# Mutating a minibinder against a phage tail tube protein

The target is a phage tail tube protein from a Bacteroidales bacterium.

Target sequence: MDAIGGRHRLFVNSQRYYLKGDPTYDVGGLKQTVINTVDGTSFTKEEYVNCSVSGTLAFTPSLDLGALRETKKATVMLECPNGQTIVFPEASFVDDQSVSGGEGEVAFAFAGSGKAKVMMP

Starting binder sequence: SSYVNFKLNNGLKIRVRAKDMKVLLATYDRDGILLLVVETKDGEWFLFKIPLDPKSKKKIRKDGVEVEVIN

Folding the sequences together gives this model.
Amino acid sequence: MDAIGGRHRLFVNSQRYYLKGDPTYDVGGLKQTVINTVDGTSFTKEEYVNCSVSGTLAFTPSLDLGALRETKKATVMLECPNGQTIVFPEASFVDDQSVSGGEGEVAFAFAGSGKAKVMMP
Amino acid sequence: SSYVNFKLNNGLKIRVRAKDMKVLLATYDRDGILLLVVETKDGEWFLFKIPLDPKSKKKIRKDGVEVEVIN
Repeated sequence: MDAIGGRHRLFVNSQRYYLKGDPTYDVGGLKQTVINTVDGTSFTKEEYVNCSVSGTLAFTPSLDLGALRETKKATVMLECPNGQTIVFPEASFVDDQSVSGGEGEVAFAFAGSGKAKVMMP
Repeated sequence: SSYVNFKLNNGLKIRVRAKDMKVLLATYDRDGILLLVVETKDGEWFLFKIPLDPKSKKKIRKDGVEVEVIN
């Protein structure tokens, strides 16, 4: 029986990082929200959301936490198990979460610029 | 059209020249494949997967991209 998760591959520039479980990502783009007023009218709010990816890394001996946390405007690439590749342009590390030393894992989050690029196999 | 140098995740150094494209990411996966993410002048993004023998000194040419190991 295969373990659930762990089939994504994460690259930040040229560096491979080893995921612990499946990451969460948002490809971004234009999002619309309907806002209802108390007097019975409604409005559409449009909001541009940058792409992002987050999850947990295995804390391997080769993991450079300083380089990870200081990453700015990198090309982040996520290879998915279905064969698709998702690239997060101009991505920077945006989440300052603590390291879980007892579990051998490190949380991460990257926010890119604009929409992610989804490339088919 | 000038060469851009990359140090890959396995320590291998390469140089890449891409006609009318900008190389945004170069990395070496576990299957001996060089992964290149490129952006064309038209704003299109492509992923090239190029088998790369780290011991070969031959220049590899594929679809407007030239790759050479420069260790």

All structures and binding outcomes here are computed predictions, not measurements.

## T27->V

Problem: Would you keep or drop the T27->V variant, which alters the binder's third strand?

Solution: Keep it; predicted binding improves, and it becomes the running best. T27 rests against target F11 and S14 and hydrogen bonds to the S14 backbone. Valine gives up that bond, retains both neighbours and reaches target M77. Some other contacts disappear, including binder L24's backbone hydrogen bond to target T75, but a fully nonpolar side chain probably suits the greasy F11 and M77 patch enough to compensate.

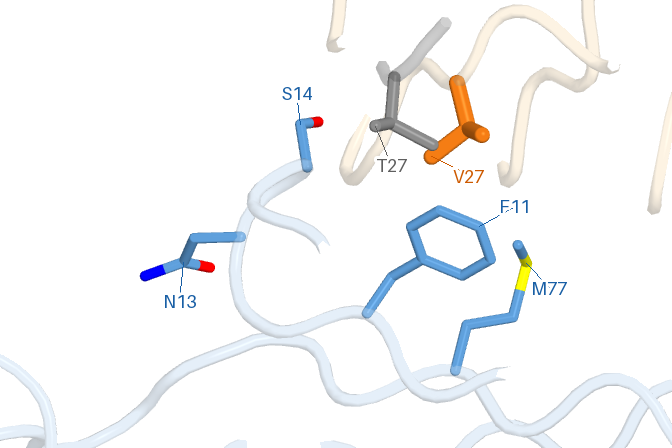
T27->V near target F11, N13, S14 and M77, with the old side chain gray, the new one orange and target residues blue. Here and below, any dashes link polar atoms that lie close in one sampled model; the discussion ignores those that don't recur across predictions.

## L35->R

Problem: Predict the effect of L35->R, in the binder's fourth strand, on complex formation.

Solution: Complex formation is predicted to be favoured, and the mutation is carried forward. Leucine only grazes target M77 and E79. Arginine lies against F11, M77 and E79 and forms a salt bridge with E79, while binder L24 regains its backbone hydrogen bond. A long nonpolar stem with a positive tip seems to fit this mixed surface, despite the like charge of target R9 nearby.

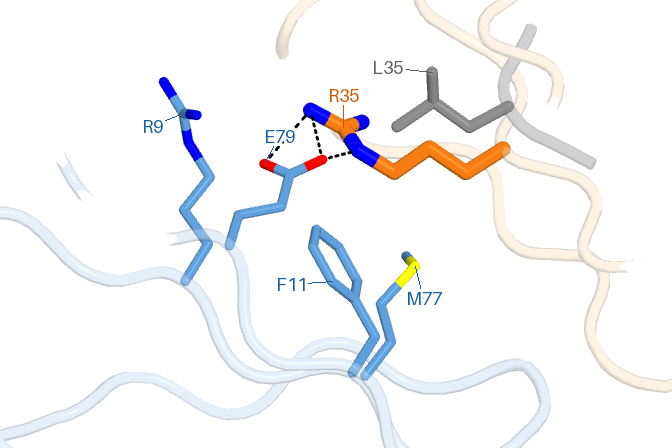
L35->R with target R9, F11, M77 and E79.

## R30->E

Problem: Is R30->E, in a binder loop, an improvement over the running best?

Solution: No, predicted binding is on par, so the running best stands. Arginine hardly reaches target Y18, whereas glutamate hydrogen bonds to it, and binder D29 gains a salt bridge with target R9. Competition from water may leave these polar contacts with little net value.

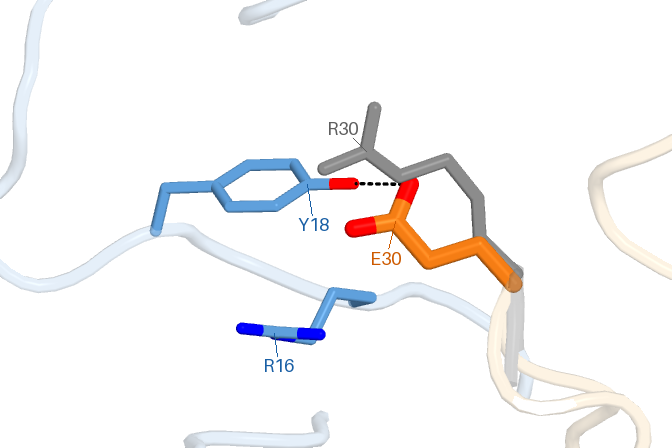
R30->E with target R16 and Y18.

## Y28->A

Problem: Does Y28->A, in the binder's third strand, make the association less stable?

Solution: No, modelled stability is about the same, and Y28 stays. Neither side chain holds a lasting contact with the target. Side chains alternate sides along a strand, so this one probably points away from the face that binder V27 uses.

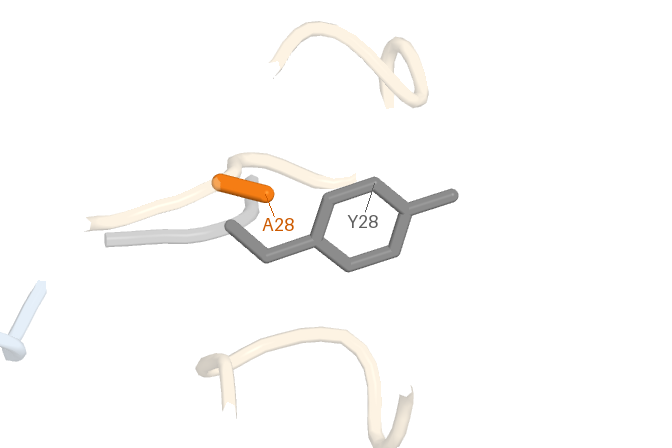
Y28->A, with no target residue close enough to draw.

## W45->Y

Problem: Would W45->Y, in the fifth strand, make this binder worse or better at binding?

Solution: Neither, according to the prediction, and W45 stays. Both rings sit against target V87, P89, K117 and M119. The smaller aromatic apparently covers this largely nonpolar patch well enough.

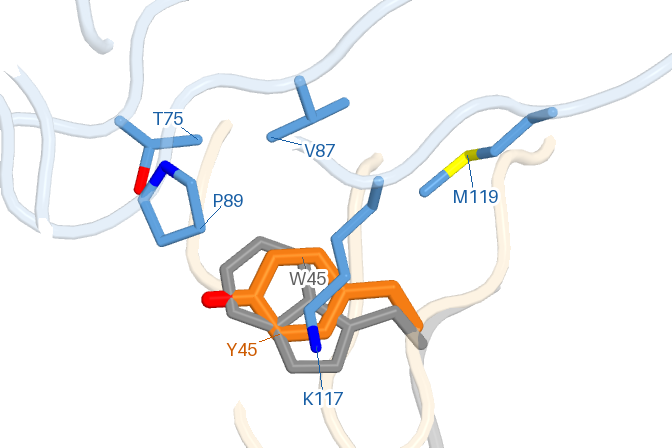
W45->Y with target T75, V87, P89, K117 and M119.

## S56->K

Problem: Does S56->K, in a binder loop, weaken or strengthen the association?

Solution: It is predicted to do neither and is not adopted. Neither serine nor lysine engages the target steadily, so the added charge has no evident partner there.

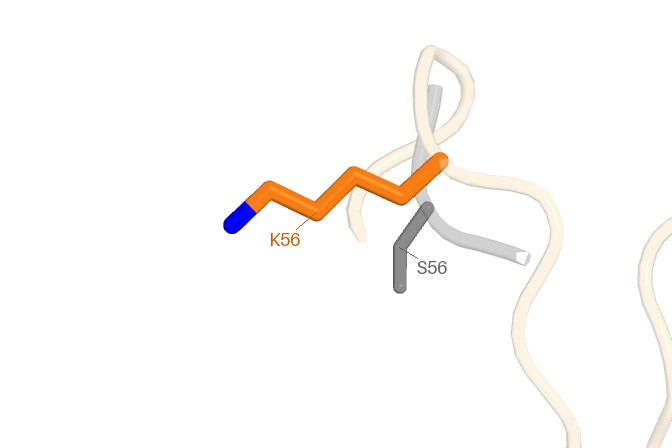
S56->K, with no target residue near enough to show.

## L24->V, L25->Y and D29->N

Problem: Would you keep or drop a variant combining L24->V, L25->Y and D29->N in the binder's third strand?

Solution: Drop it; predicted binding suffers. The backbone hydrogen bonds from binder position 24 to target T75 and from binder A26 to target S14 both vanish. Y25 preserves leucine's packing against target N13, T75 and M77 and adds a hydrogen bond to the N13 backbone. Neutral N29 still touches target F11 but loses aspartate's packing and salt bridge with R16. The lost bonds plausibly outweigh the gains, though no single mutation can be blamed.

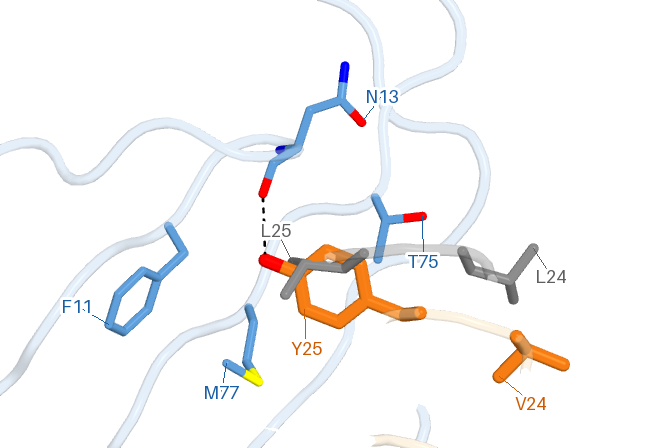
L25->Y and L24->V with target F11, N13, T75 and M77.

## V27->S, R35->K and L47->F

Problem: Predict how V27->S, R35->K and L47->F, in the binder's third, fourth and fifth strands, together affect complex formation.

Solution: Complex formation is predicted to be strongly disfavoured, and the variant is discarded. S27 still meets target F11 but no longer S14. K35 keeps the salt bridge with target E79 but lacks arginine's packing against F11 and M77. F47, like leucine, contacts target T85 and M119. Binder L24 also loses its backbone hydrogen bond. Poorer coverage of the nonpolar patch is a likely cause, but the mutations' effects cannot be separated.

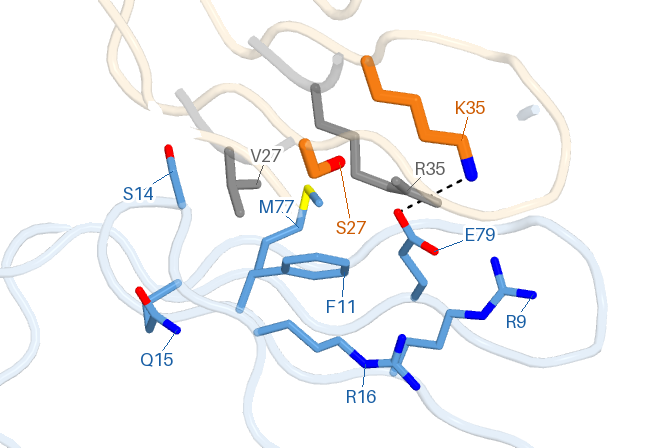
R35->K and V27->S with target residues including F11, S14, M77 and E79.

## F46->I

Problem: Does F46->I, in the binder's fifth strand, improve on the running best?

Solution: No, computed binding is on par, and the mutation is left out. Phenylalanine and isoleucine each just brush target M119, so replacing the ring with a branched chain changes little at the interface.

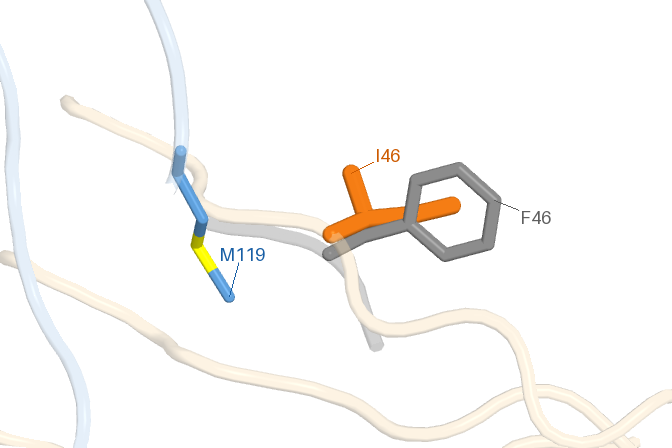
F46->I with target M119.

## I60->V

Problem: Does I60->V, in the binder's sixth strand, destabilize the association?

Solution: No, predicted stability is about the same, and I60 stays. Valine is one carbon smaller but similarly branched and suited to a strand, and neither residue makes a persistent target contact.

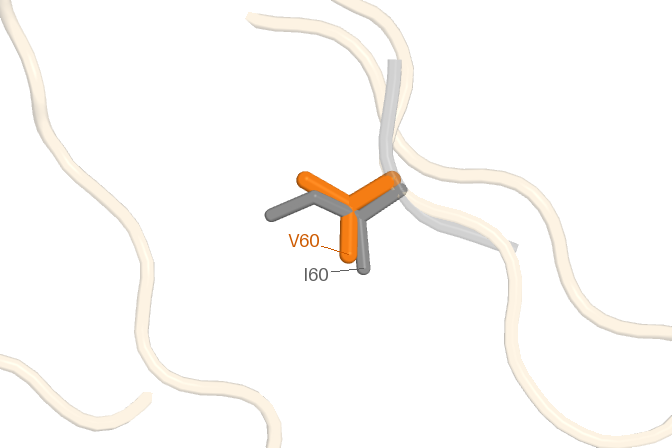
I60->V, with no target residue close enough to draw.

## L24->Y

Problem: Hypothetically, would L24->Y, in the binder's third strand, make binding worse or better?

Solution: Worse, in the prediction, so L24 stays. Tyrosine leans against target T75, but the backbone hydrogen bond to that residue is lost. Farther away, binder D29 stops packing against target F11 and R16, and binder R35 against F11. The bulky ring may shift how the strand sits, which would explain how a side chain can cost a backbone bond.

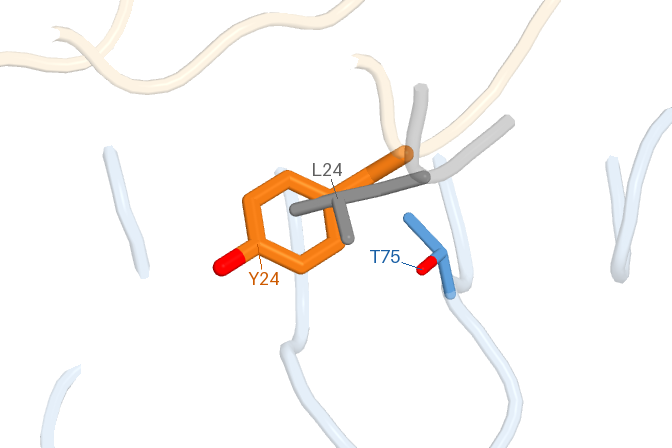
L24->Y with target T75.

## L25->A

Problem: Does L25->A, in the binder's third strand, weaken or strengthen the association?

Solution: It weakens the modelled association and is dropped. Leucine spans target N13, T75 and M77, whereas alanine reaches only T75, and binder R35 also loses touch with M77. New salt bridges from binder D29 and D31 to target R9 do not make up the difference, suggesting that leucine's nonpolar bulk matters more.

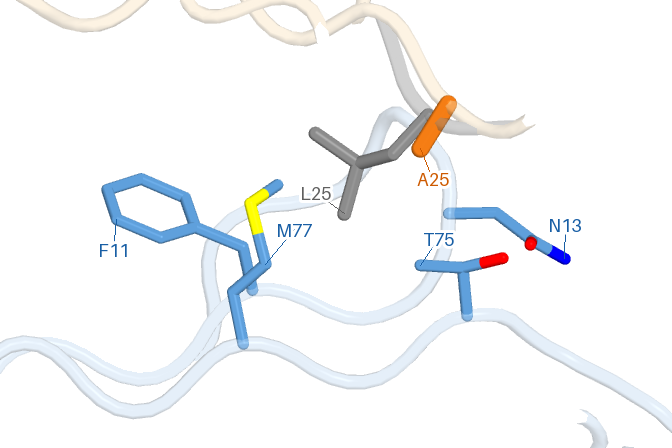
L25->A with target F11, N13, T75 and M77.

## K19->E

Problem: Would you keep or drop K19->E, a charge reversal in a binder loop?

Solution: Either way, predicted binding does not shift, and the running best retains K19. Neither residue has a stable target contact, which probably explains why the sign of the charge matters so little.

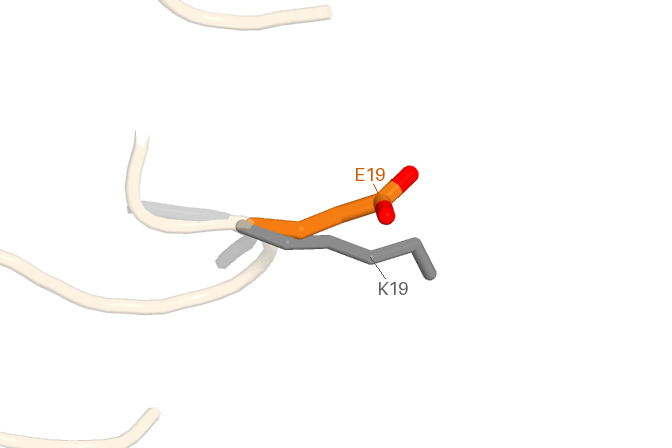
K19->E, with no target residue near enough to show.

## F46->Y

Problem: Predict the effect of F46->Y, in the binder's fifth strand, on complex formation.

Solution: Complex formation is predicted to be essentially unaffected, so the running best stands. Tyrosine skims target M119 just as phenylalanine does, and its added hydroxyl finds no partner on the target.

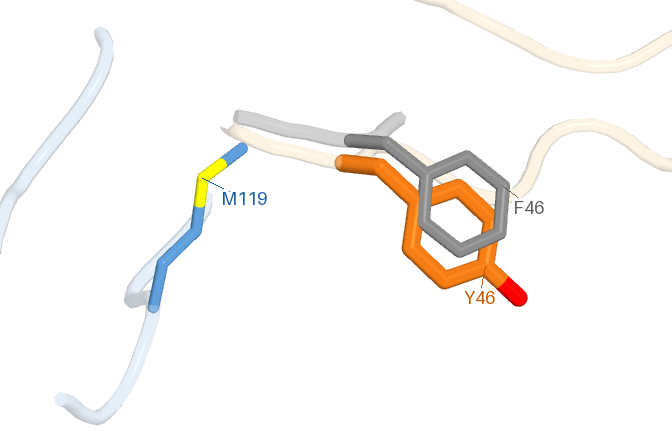
F46->Y with target M119.

## A18->G

Problem: Is A18->G, in the binder's second strand, an improvement over the running best?

Solution: No, expected binding is on par, and A18 stays. Neither residue contacts the target consistently. Glycine can loosen a strand, but no such cost shows in this outcome.

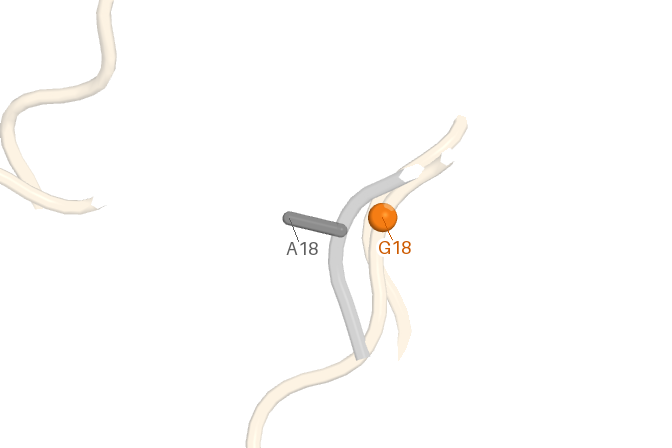
A18->G, with no target residue close enough to draw.

## K7->A, R30->E and F46->M

Problem: Do K7->A in the binder's first strand, R30->E in a loop and F46->M in the fifth strand together make the association less stable?

Solution: No, the association is predicted to become more stable, and all three enter the running best. A7 lightly touches target S14, where lysine has no lasting contact. E30 grazes target R16 as well as Y18, M46 brushes target M119 as phenylalanine does, and binder D29 gains a salt bridge with target R9.

These contacts do not readily explain the gain, since R30->E alone yields the same salt bridge without benefit. Reducing the binder's positive charge may help against a surface bearing arginines, but no one mutation can take the credit.

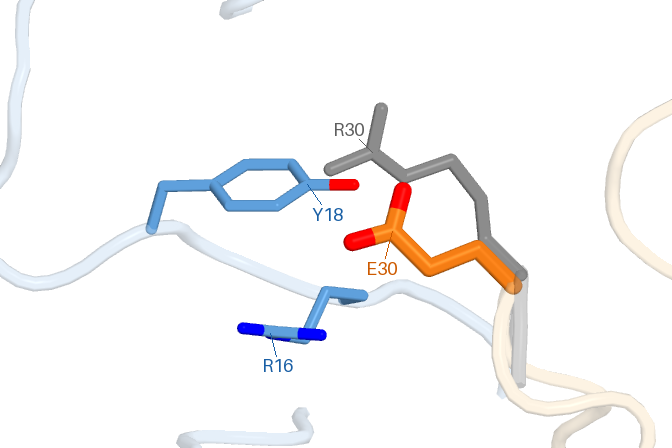
R30->E with target R16 and Y18.

## K49->T

Problem: Would K49->T, in the fifth strand, make this binder worse or better at binding?

Solution: Far worse, by prediction, so K49 stays. Lysine forms a salt bridge with target E79, which short, neutral threonine cannot replace. Binder L24 also loses its backbone hydrogen bond, V27 its contact with target S14, and R35 its contact with target F11. Although new contacts appear elsewhere, the scattered losses suggest that the salt bridge helps hold the whole binder in position.

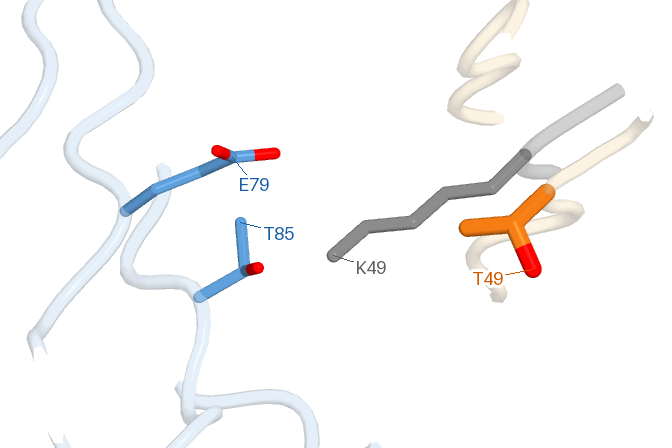
K49->T with target E79 and T85.

## The overall best design

The overall best carries K7->A, T27->V, R30->E, L35->R and F46->M. It is predicted to bind far better than the starting design, and its interface is modelled with confidence.

Final binder sequence: SSYVNFALNNGLKIRVRAKDMKVLLAVYDEDGILRLVVETKDGEWMLFKIPLDPKSKKKIRKDGVEVEVIN

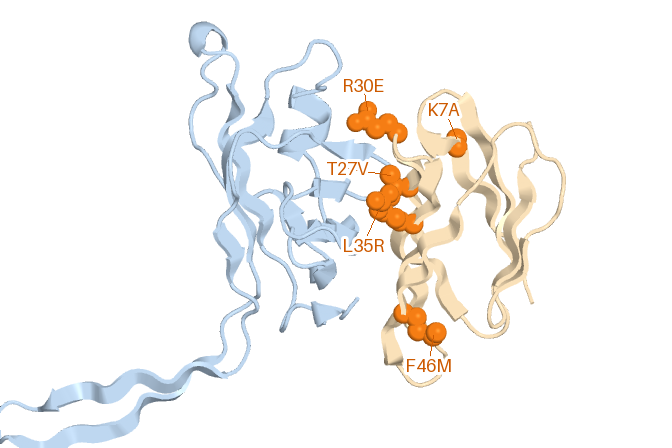
The whole final complex, with the target pale blue, the binder pale orange and side chains that differ from the start as orange spheres.

## What this target wants from a binder

The predictions favour an interface carried by the binder's third, fourth and fifth strands, with nonpolar cover around target F11 and M77. That means leucine's bulk at binder position 25, valine at 27 and the long stem of arginine at 35. Binder V37, W45 and L47 cover the neighbouring patch around target T85, V87, P89 and M119, and either tryptophan or tyrosine serves at 45.

They also favour matched charges, with binder R35 and K49 pairing with target E79, and binder D29 with target R9 and R16. Backbone hydrogen bonds join binder L24 and A26 to target T75 and S14, respectively, and binder N9 hydrogen bonds to target Q15.

The predictions argue against tyrosine at binder position 24, alanine at 25 and especially threonine at 49. Combinations that thin the nonpolar packing or break the backbone bonds also fare poorly, and an extra salt bridge to target R9 is no guarantee of improvement. The single mutations tried at binder positions 18, 19, 28, 30, 46, 56 and 60, which have little or no target contact, leave predicted binding about the same.